# Editing a minibinder against an AraC effector-binding domain

The target was an AraC effector-binding domain-containing protein from Bacillota, and the binder had 74 residues.

Target sequence: MISTRIETKEAFRMIGFKATLSEGGAVHAPDYSPLKTAFFKSTLENGSMASLRPLSESPYGFAAIAQEDGKVLYVAGVQSAKPLPDSAGEVLFPGGQYLVLSGQGGLSRLAFDRLEDEAFGGILNEDYEYVYTGHPVAEVLTNGNPMDAEVEVWVPVGKRDAD

Starting binder: MTEEELEELGLSEEDKEELRKMMDNPEVRAIAKTMKILKKEGRPKKDVEKLKSLPYSDPEAIEKVKKIIDRVLL

Predicted complex (target, then binder):
């Protein structure tokens, strides 16, 4: 059901609107799920996401978890290299290796949560050859259907040994 | 959701009829699809609890569905 691979990606950029998940702590935690859901819904209901859609350069849906200034933020937006709108922020994803987890589920939030649980609660342990770098994590809806979702999570990683 | 997919959930006839009455609600349809996936994957408790705790738009319909979730997945 969950599949995983290591991919090398070029650097890319997300633009979007940001909410605080935590004033500190880990990039993944069980109590973030309702906050992510509520925030993403608000961006749909208030028209914020619709304002970003013309700038999108990908058919996929994007959200991100990023650590900025000691806070853990959730970002709802689009992939875009276009000029940043006045009210939006940006998230920069470095070029390099990513652990890519793929899965499917009815509700996209649950599908993403299961991938993130597997990544941070299972795969990325002290015996794994890669470690999370601390750079932003992407949540990617690949089929445009958050109610019968096909999803990926992209976790930036580096080799555990120095090369 | 097809009748075949609904049968795969293993619901009582009463629960099937209650669920059918709510299928116009897109959140209920998504929950039903999610229940099928979680049942196939051995009903992982963490995921079942998360399904029940998400902030849904229609609390009355969702409370009825939560009872069905308990009977199918717990």
């Amino acid at each position: 059901m969950i599949s995983t691979r290591i991919e090398t990606k070029e650097a890319f950029r997300m633009i979007g609107f940001k909410a605080t998940l935590s004033e500190g702590g880990a990039v993944h935690a069980p109590d973030y799920s309702p906050l992510k859901t509520a925030f993403f819904k608000s961006t749909l209901e208030n028209g914020s996401m619709a304002s970003l859609r013309p700038l999108s350069e990908s058919p996929y849906g994007f959200a991100a978890i990023a650590q900025e200034d000691g806070k853990v933020l959730y970002v709802a937006g689009v992939q875009s290299a276009k000029p940043l709108p006045d009210s939006a922020g940006e998230v920069l994803f470095p070029g390099g290796q990513y652990l890519v987890l793929s899965g499917q589920g009815g509700l996209s939030r649950l599908a993403f949560d299961r991938l993130e649980d597997e990544a941070f609660g299972g795969i990325l342990n002290e015996d794994y050859e890669y470690v999370y770098t601390g750079h932003p994590v992407a949540e990617v809806l690949t089929n445009g259907n958050p109610m019968d979702a096909e999803v990926e999570v992209w976790v930036p990683v580096g080799k555990r040994d120095a090369d | 959701m097809t009748e075949e997919e609904l049968e795969e959930l293993g619901l009582s006839e009463e629960d099937k009829e209650e669920l059918r009455k709510m299928m116009d609600n897109p959140e209920v349809r998504a929950i039903a699809k999610t229940m099928k996936i979680l049942k196939k994957e051995g009903r992982p408790k963490k995921d079942v609890e998360k399904l029940k705790s998400l902030p849904y738009s229609d609390p009355e319909a969702i409370e009825k569905v939560k009872k069905i979730i308990d009977r199918v997945l717990l």

All structures and binding outcomes here were computed, and none was measured experimentally.

The site centred on the target's Gly105, Gly106, Leu107 and Leu110. Around them lay charged target residues: Arg109, Asp113, Arg114 and Asp117 on one helix, Lys41 on another, and Asp148 in a loop. The starting binder, which was the first running best, met this surface with helices 3 and 4 and the following loop.

## Design 1

Glutamate 27 to proline in helix 3 was paired with aspartate 47 to glutamate in helix 4. The old residues had formed salt bridges with target Lys41 and Arg114, respectively. What the pair did to predicted binding was weaken it greatly. The binder could not be placed reliably. Proline cannot keep a salt bridge and may have distorted the helix, though neither edit was tested alone.

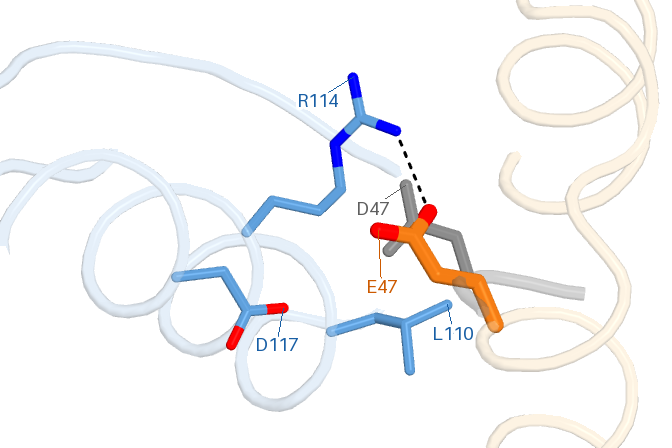
Aspartate 47 (old side chain, gray) to glutamate (new, orange), with target Leu110, Arg114 and Asp117 in blue. In every panel, a dashed line is a polar contact in that particular model; the text counts only contacts that most of the models share.

## Design 2

The edits were proline 26 to methionine and lysine 46 to glutamate. Pro26 had grazed target Met147, while Lys46 had paired with target Asp117. Introducing them decreased predicted affinity. No dependable complex emerged, possibly because an acid now faced Asp117.

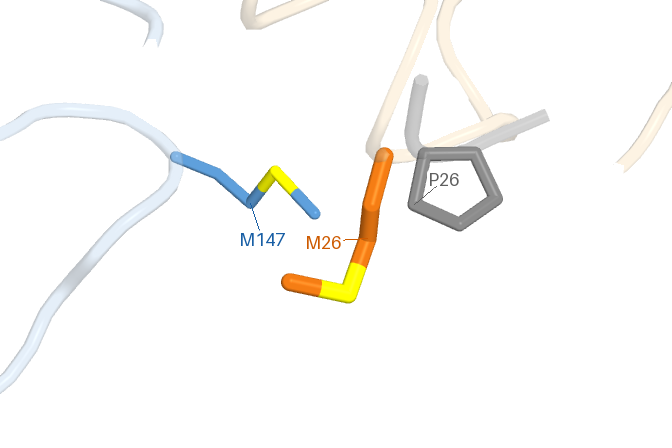
Proline 26 to methionine, beside target Met147.

## Design 3

Threonine 34 to serine in helix 3 came with arginine 43 to tyrosine in a loop. Thr34 had hydrogen-bonded to the target's Leu107 backbone and rested against its Leu110, while Arg43 had no lasting contact. With both edits present, the modelled hold tightened greatly, and this became the running best.

Ser34 bonded to the backbones of target Gly105 and Leu107, and Tyr43 made no steady contact. Dropping threonine's methyl group may have let the hydroxyl fit closer to the target backbone, although the gain belonged to the pair.

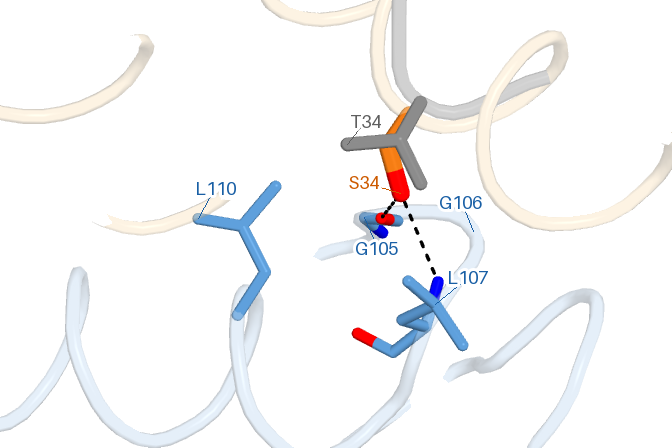
Threonine 34 to serine, with target Gly105, Gly106, Leu107 and Leu110.

## Design 4

Glutamate 27 to aspartate shortened the partner of target Lys41, and leucine 54 to methionine altered a loop residue touching target Arg109. Swapping these in left a weaker predicted binder.

Met54 reached target Leu107, Arg109 and Leu110, but Asp27 lost the salt bridge and only brushed target Met147. Binder Ile37 also left target Gly105. The wider packing apparently did not repay these losses.

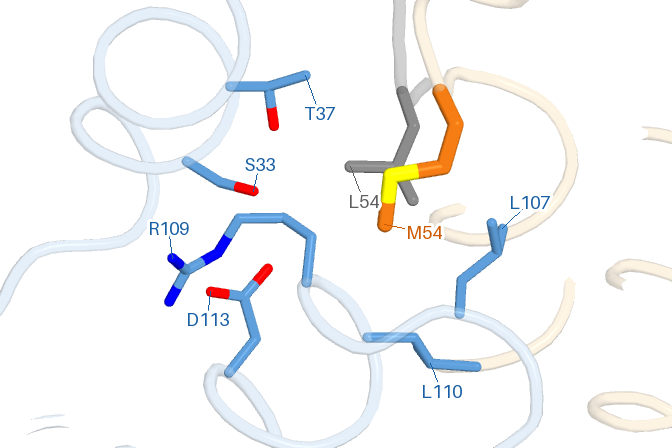
Leucine 54 to methionine, with target residues including Leu107, Arg109 and Leu110.

## Design 5

Glutamate 27 to aspartate, again opposite target Lys41, was joined by leucine 38 to arginine. Leu38, in helix 3, had lain against target Leu110 and Arg114. The computed outcome was much looser binding than the running best. The binding geometry was uncertain, but a positive charge beside Arg114 plausibly added to the cost of the shorter acid.

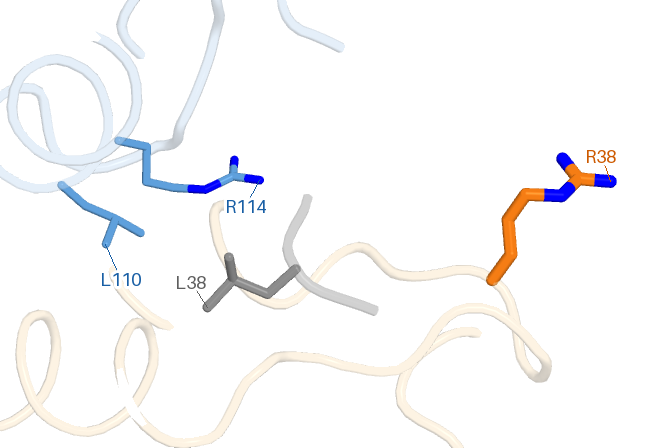
Leucine 38 to arginine, overlaid on the earlier design's pose, with target Leu110 and Arg114.

## Design 6

This design combined lysine 33 to histidine with lysine 50 to aspartate. Lys33 had formed a salt bridge with target Asp148, and Lys50, in helix 4, had touched target Leu110 and Asp113. The effect on predicted binding was to weaken it sharply.

His33 still touched Asp148, without the salt bridge. Asp50 lost the packing and sat near target Asp117, where like charges probably repelled.

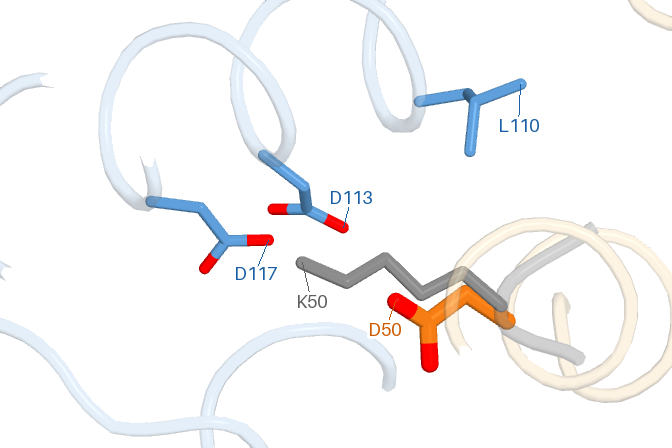
Lysine 50 to aspartate, with target Leu110, Asp113 and Asp117.

## Design 7

The edits were isoleucine 37 to leucine and leucine 51 to histidine. Ile37 had covered target Gln104 and Gly105, while Leu51 had only skimmed target Leu107 and Leu110. Introducing them greatly decreased predicted affinity. No reliable placement was available to explain why. Leu51 may have supported the binder's own fold, a role that polar histidine would fill poorly.

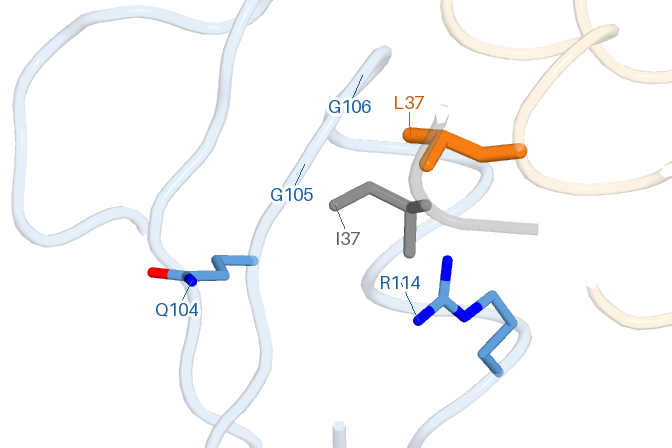
Isoleucine 37 to leucine, with target Gln104, Gly105, Gly106 and Arg114.

## Design 8

Alanine 32 to leucine accompanied serine 34 to aspartate. Ala32 had no steady partner, whereas Ser34 had bonded to the target backbone at Gly105 and Leu107. With both edits present, the modelled hold stayed about the same, and neither was kept.

Leu32 remained off the interface. Asp34 bonded to the target backbone at Gly106 and Leu107 and paired with target Arg114, which lost its contacts with binder Leu38 and Glu41. Gains and losses seem to have cancelled.

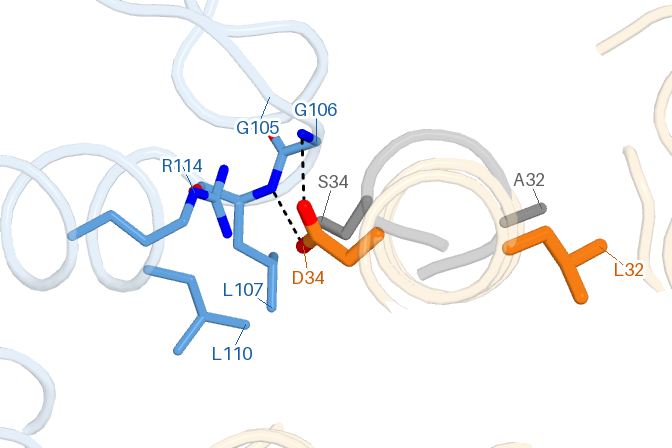
Serine 34 to aspartate and alanine 32 to leucine, with target Gly105 to Leu107, Leu110 and Arg114.

## Design 9

Serine 34 to tyrosine replaced the same backbone-binding residue, and lysine 50 to serine shortened the side chain lying on target Leu110 and Asp113. Swapping these in left a much weaker predicted binder. Its position was unresolved. Tyrosine was probably too bulky so near the target backbone, and serine perhaps too short to replace lysine.

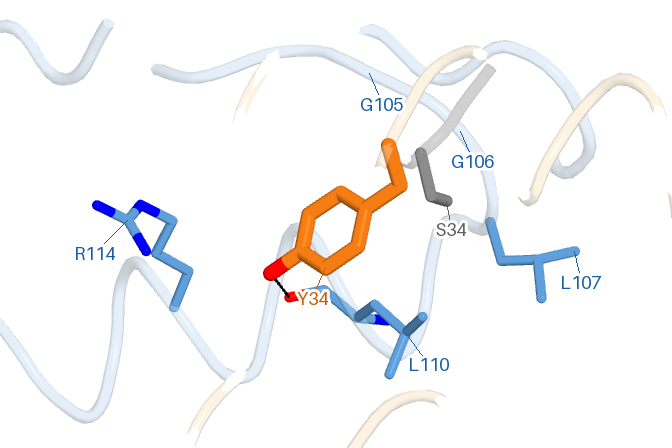
Serine 34 to tyrosine, with target Gly105 to Leu107, Leu110 and Arg114.

## Design 10

Leucine 38 to asparagine came with leucine 51 to proline. Leu38 had contacted target Leu110 and Arg114, and Leu51 had lightly met target Leu107 and Leu110. The prediction was for far looser binding than the running best. No trustworthy arrangement was found. Asparagine likely gave up nonpolar packing, while proline may have broken helix 4.

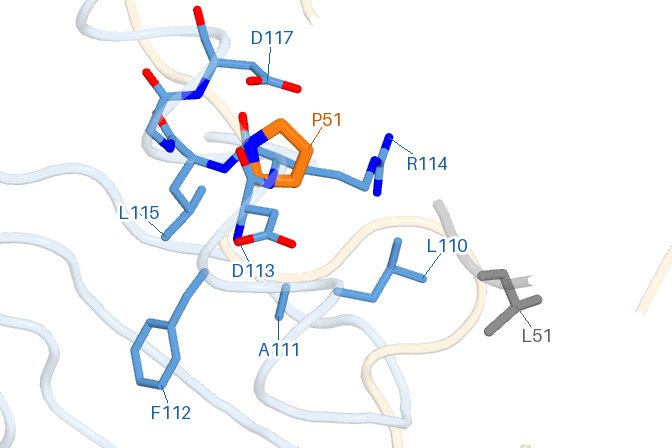
Leucine 51 to proline, overlaid on the earlier design's pose, with target Leu110 through Asp117.

## Design 11

Leucine 38 to aspartate, facing target Leu110 and Arg114, was paired with proline 55 to tyrosine. In the loop, Pro55 had nestled against target Pro34 and Thr37, its backbone hydrogen-bonded to target Lys41. What these edits did to computed binding was weaken it severely.

The complex was poorly defined. As with arginine and asparagine, a polar residue at position 38 may have spoiled the packing, and tyrosine could also have disturbed the loop.

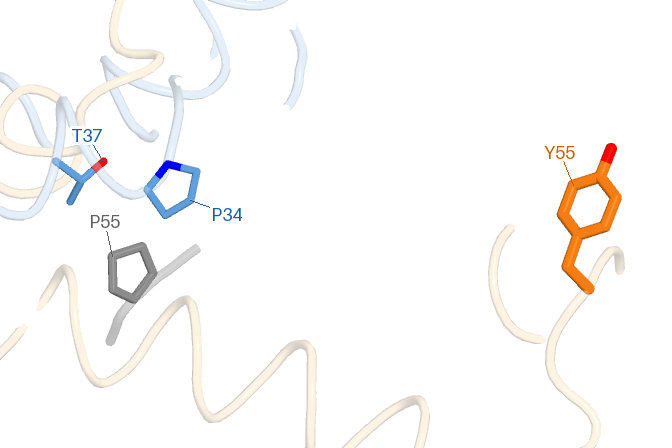
Proline 55 to tyrosine, overlaid on the earlier design's pose, with target Pro34 and Thr37.

## Design 12

Lysine 33 to threonine removed the charge paired with target Asp148, and lysine 50 to glutamate reversed the charge beside target Leu110 and Asp113. Introducing both left predicted affinity roughly unchanged, so the running best stood.

Thr33 touched target Gly106. Glu50 kept lysine's packing despite lying near target Asp113 and Asp117. Set beside design 6, this suggested that reach mattered at position 50 and that the Asp148 salt bridge was dispensable.

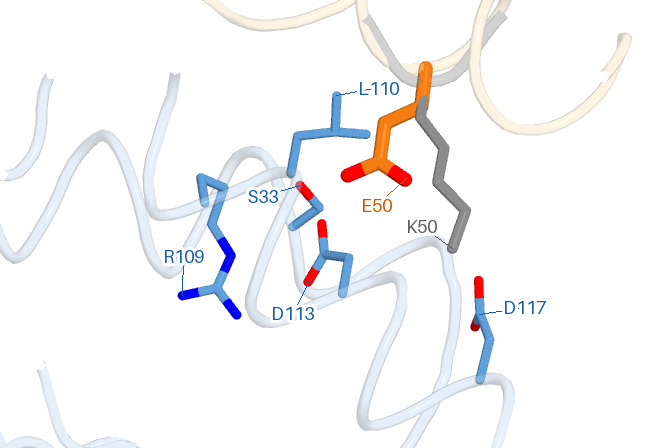
Lysine 50 to glutamate, with target residues including Leu110, Asp113 and Asp117.

## Design 13

The edits were serine 34 to leucine and leucine 54 to glutamate. Ser34 had bonded to the target backbone, and Leu54 had leaned on target Arg109. With these present, the modelled hold loosened greatly. The binder found no clear seat. Leucine at position 34 would add bulk without a side-chain hydrogen bond, while Glu54 may have cost nonpolar contact.

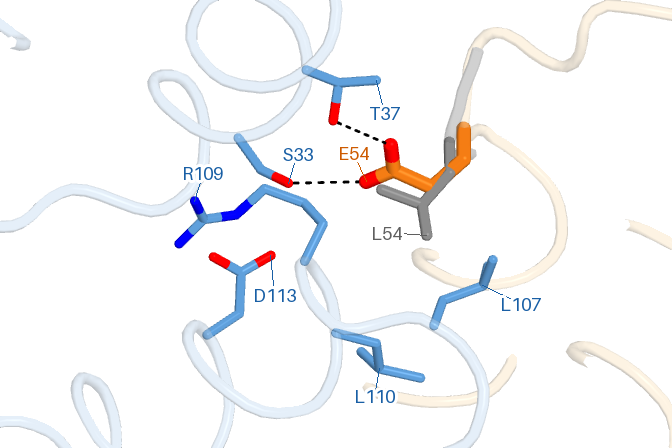
Leucine 54 to glutamate, with target residues including Leu107, Arg109 and Leu110.

## Design 14

Lysine 50 to arginine was combined with serine 57 to aspartate. Lys50 had touched target Leu110 and Asp113, and Ser57, in the loop, had just reached target Lys41. Swapping these in left a stronger predicted binder, which became the running best.

Arg50 formed salt bridges with target Asp113 and Asp117. Asp57 formed one with target Lys41, despite the target's nearby Glu45. Binder Leu54 and Pro55 also gained contact with target Ser33 and Ala38, respectively. Better charge matching probably helped, though the edits were not separated.

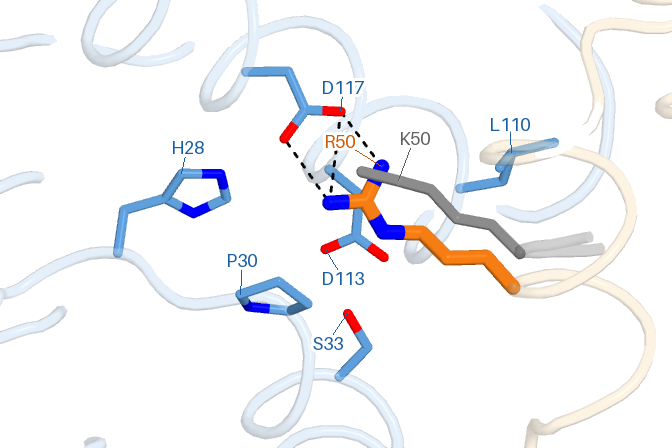
Lysine 50 to arginine, with target residues including Ser33, Leu110, Asp113 and Asp117.

## Design 15

Lysine 46 to arginine and arginine 50 to histidine both lay in helix 4. Lys46 had paired with target Asp117, and Arg50 with target Asp113 and Asp117. The computed outcome was much looser binding than the running best.

Arg46 kept its salt bridge. His50 touched target Leu110 and hydrogen-bonded to Asp113 but formed no salt bridges, making the shorter, mostly neutral histidine the likelier cause.

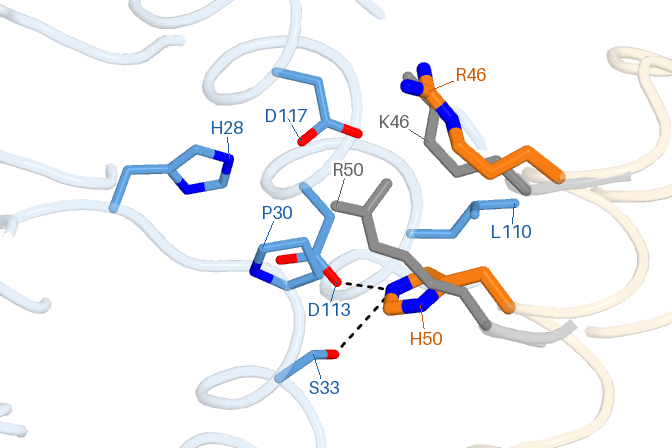
Arginine 50 to histidine and lysine 46 to arginine, with target residues including Leu110, Asp113 and Asp117.

## Design 16

Threonine 2 to serine and leucine 74 to glycine altered the binder's ends, where neither residue had steadily touched the target. Their effect on predicted binding was to leave it about as it was, and they were not kept. The new residues also lacked steady contacts, which probably explained the result.

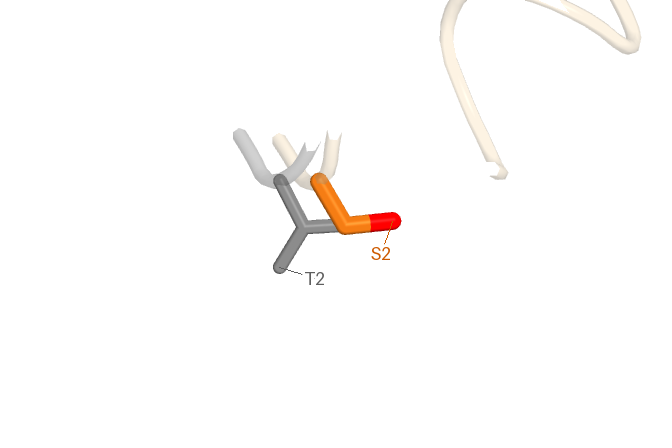
Threonine 2 to serine, with no target residue near enough to draw.

## What this target wants from a binder

Design 14 was best overall. It carried threonine 34 to serine, arginine 43 to tyrosine, lysine 50 to arginine and serine 57 to aspartate. Its interface was confidently modelled, and its predicted binding was far better than that of the starting binder.

Final binder: MTEEELEELGLSEEDKEELRKMMDNPEVRAIAKSMKILKKEGYPKKDVERLKSLPYDDPEAIEKVKKIIDRVLL

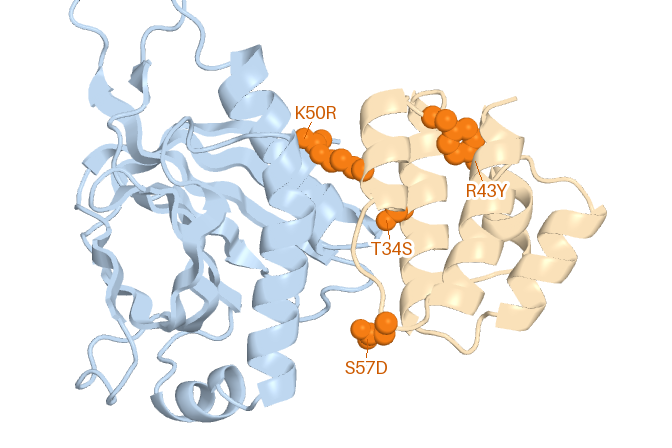
The final complex, with the target in pale blue, the binder in pale orange and side chains changed from the start as orange spheres.

Because edits came in pairs, the preferences of single positions remained inferences. At the centre, the predictions favored a small hydrogen-bonding residue at binder position 34 against the target's Leu107 backbone: serine, with aspartate tolerated. Around it they favored keeping the binder's nonpolar Ile37, Leu38, Leu51, Leu54 and Pro55.

At the rim, they favored complementary charges with enough reach: binder Lys46 and Arg50 toward the target's Asp113 and Asp117 patch, Glu27 and Asp57 toward its Lys41, and Glu41 and Asp47 toward its Arg114.

They disfavored designs with bulk at position 34, polar residues at 38, aspartate, serine or histidine at 50, a shorter acid at 27, an acid at 46, or new prolines in the interface helices.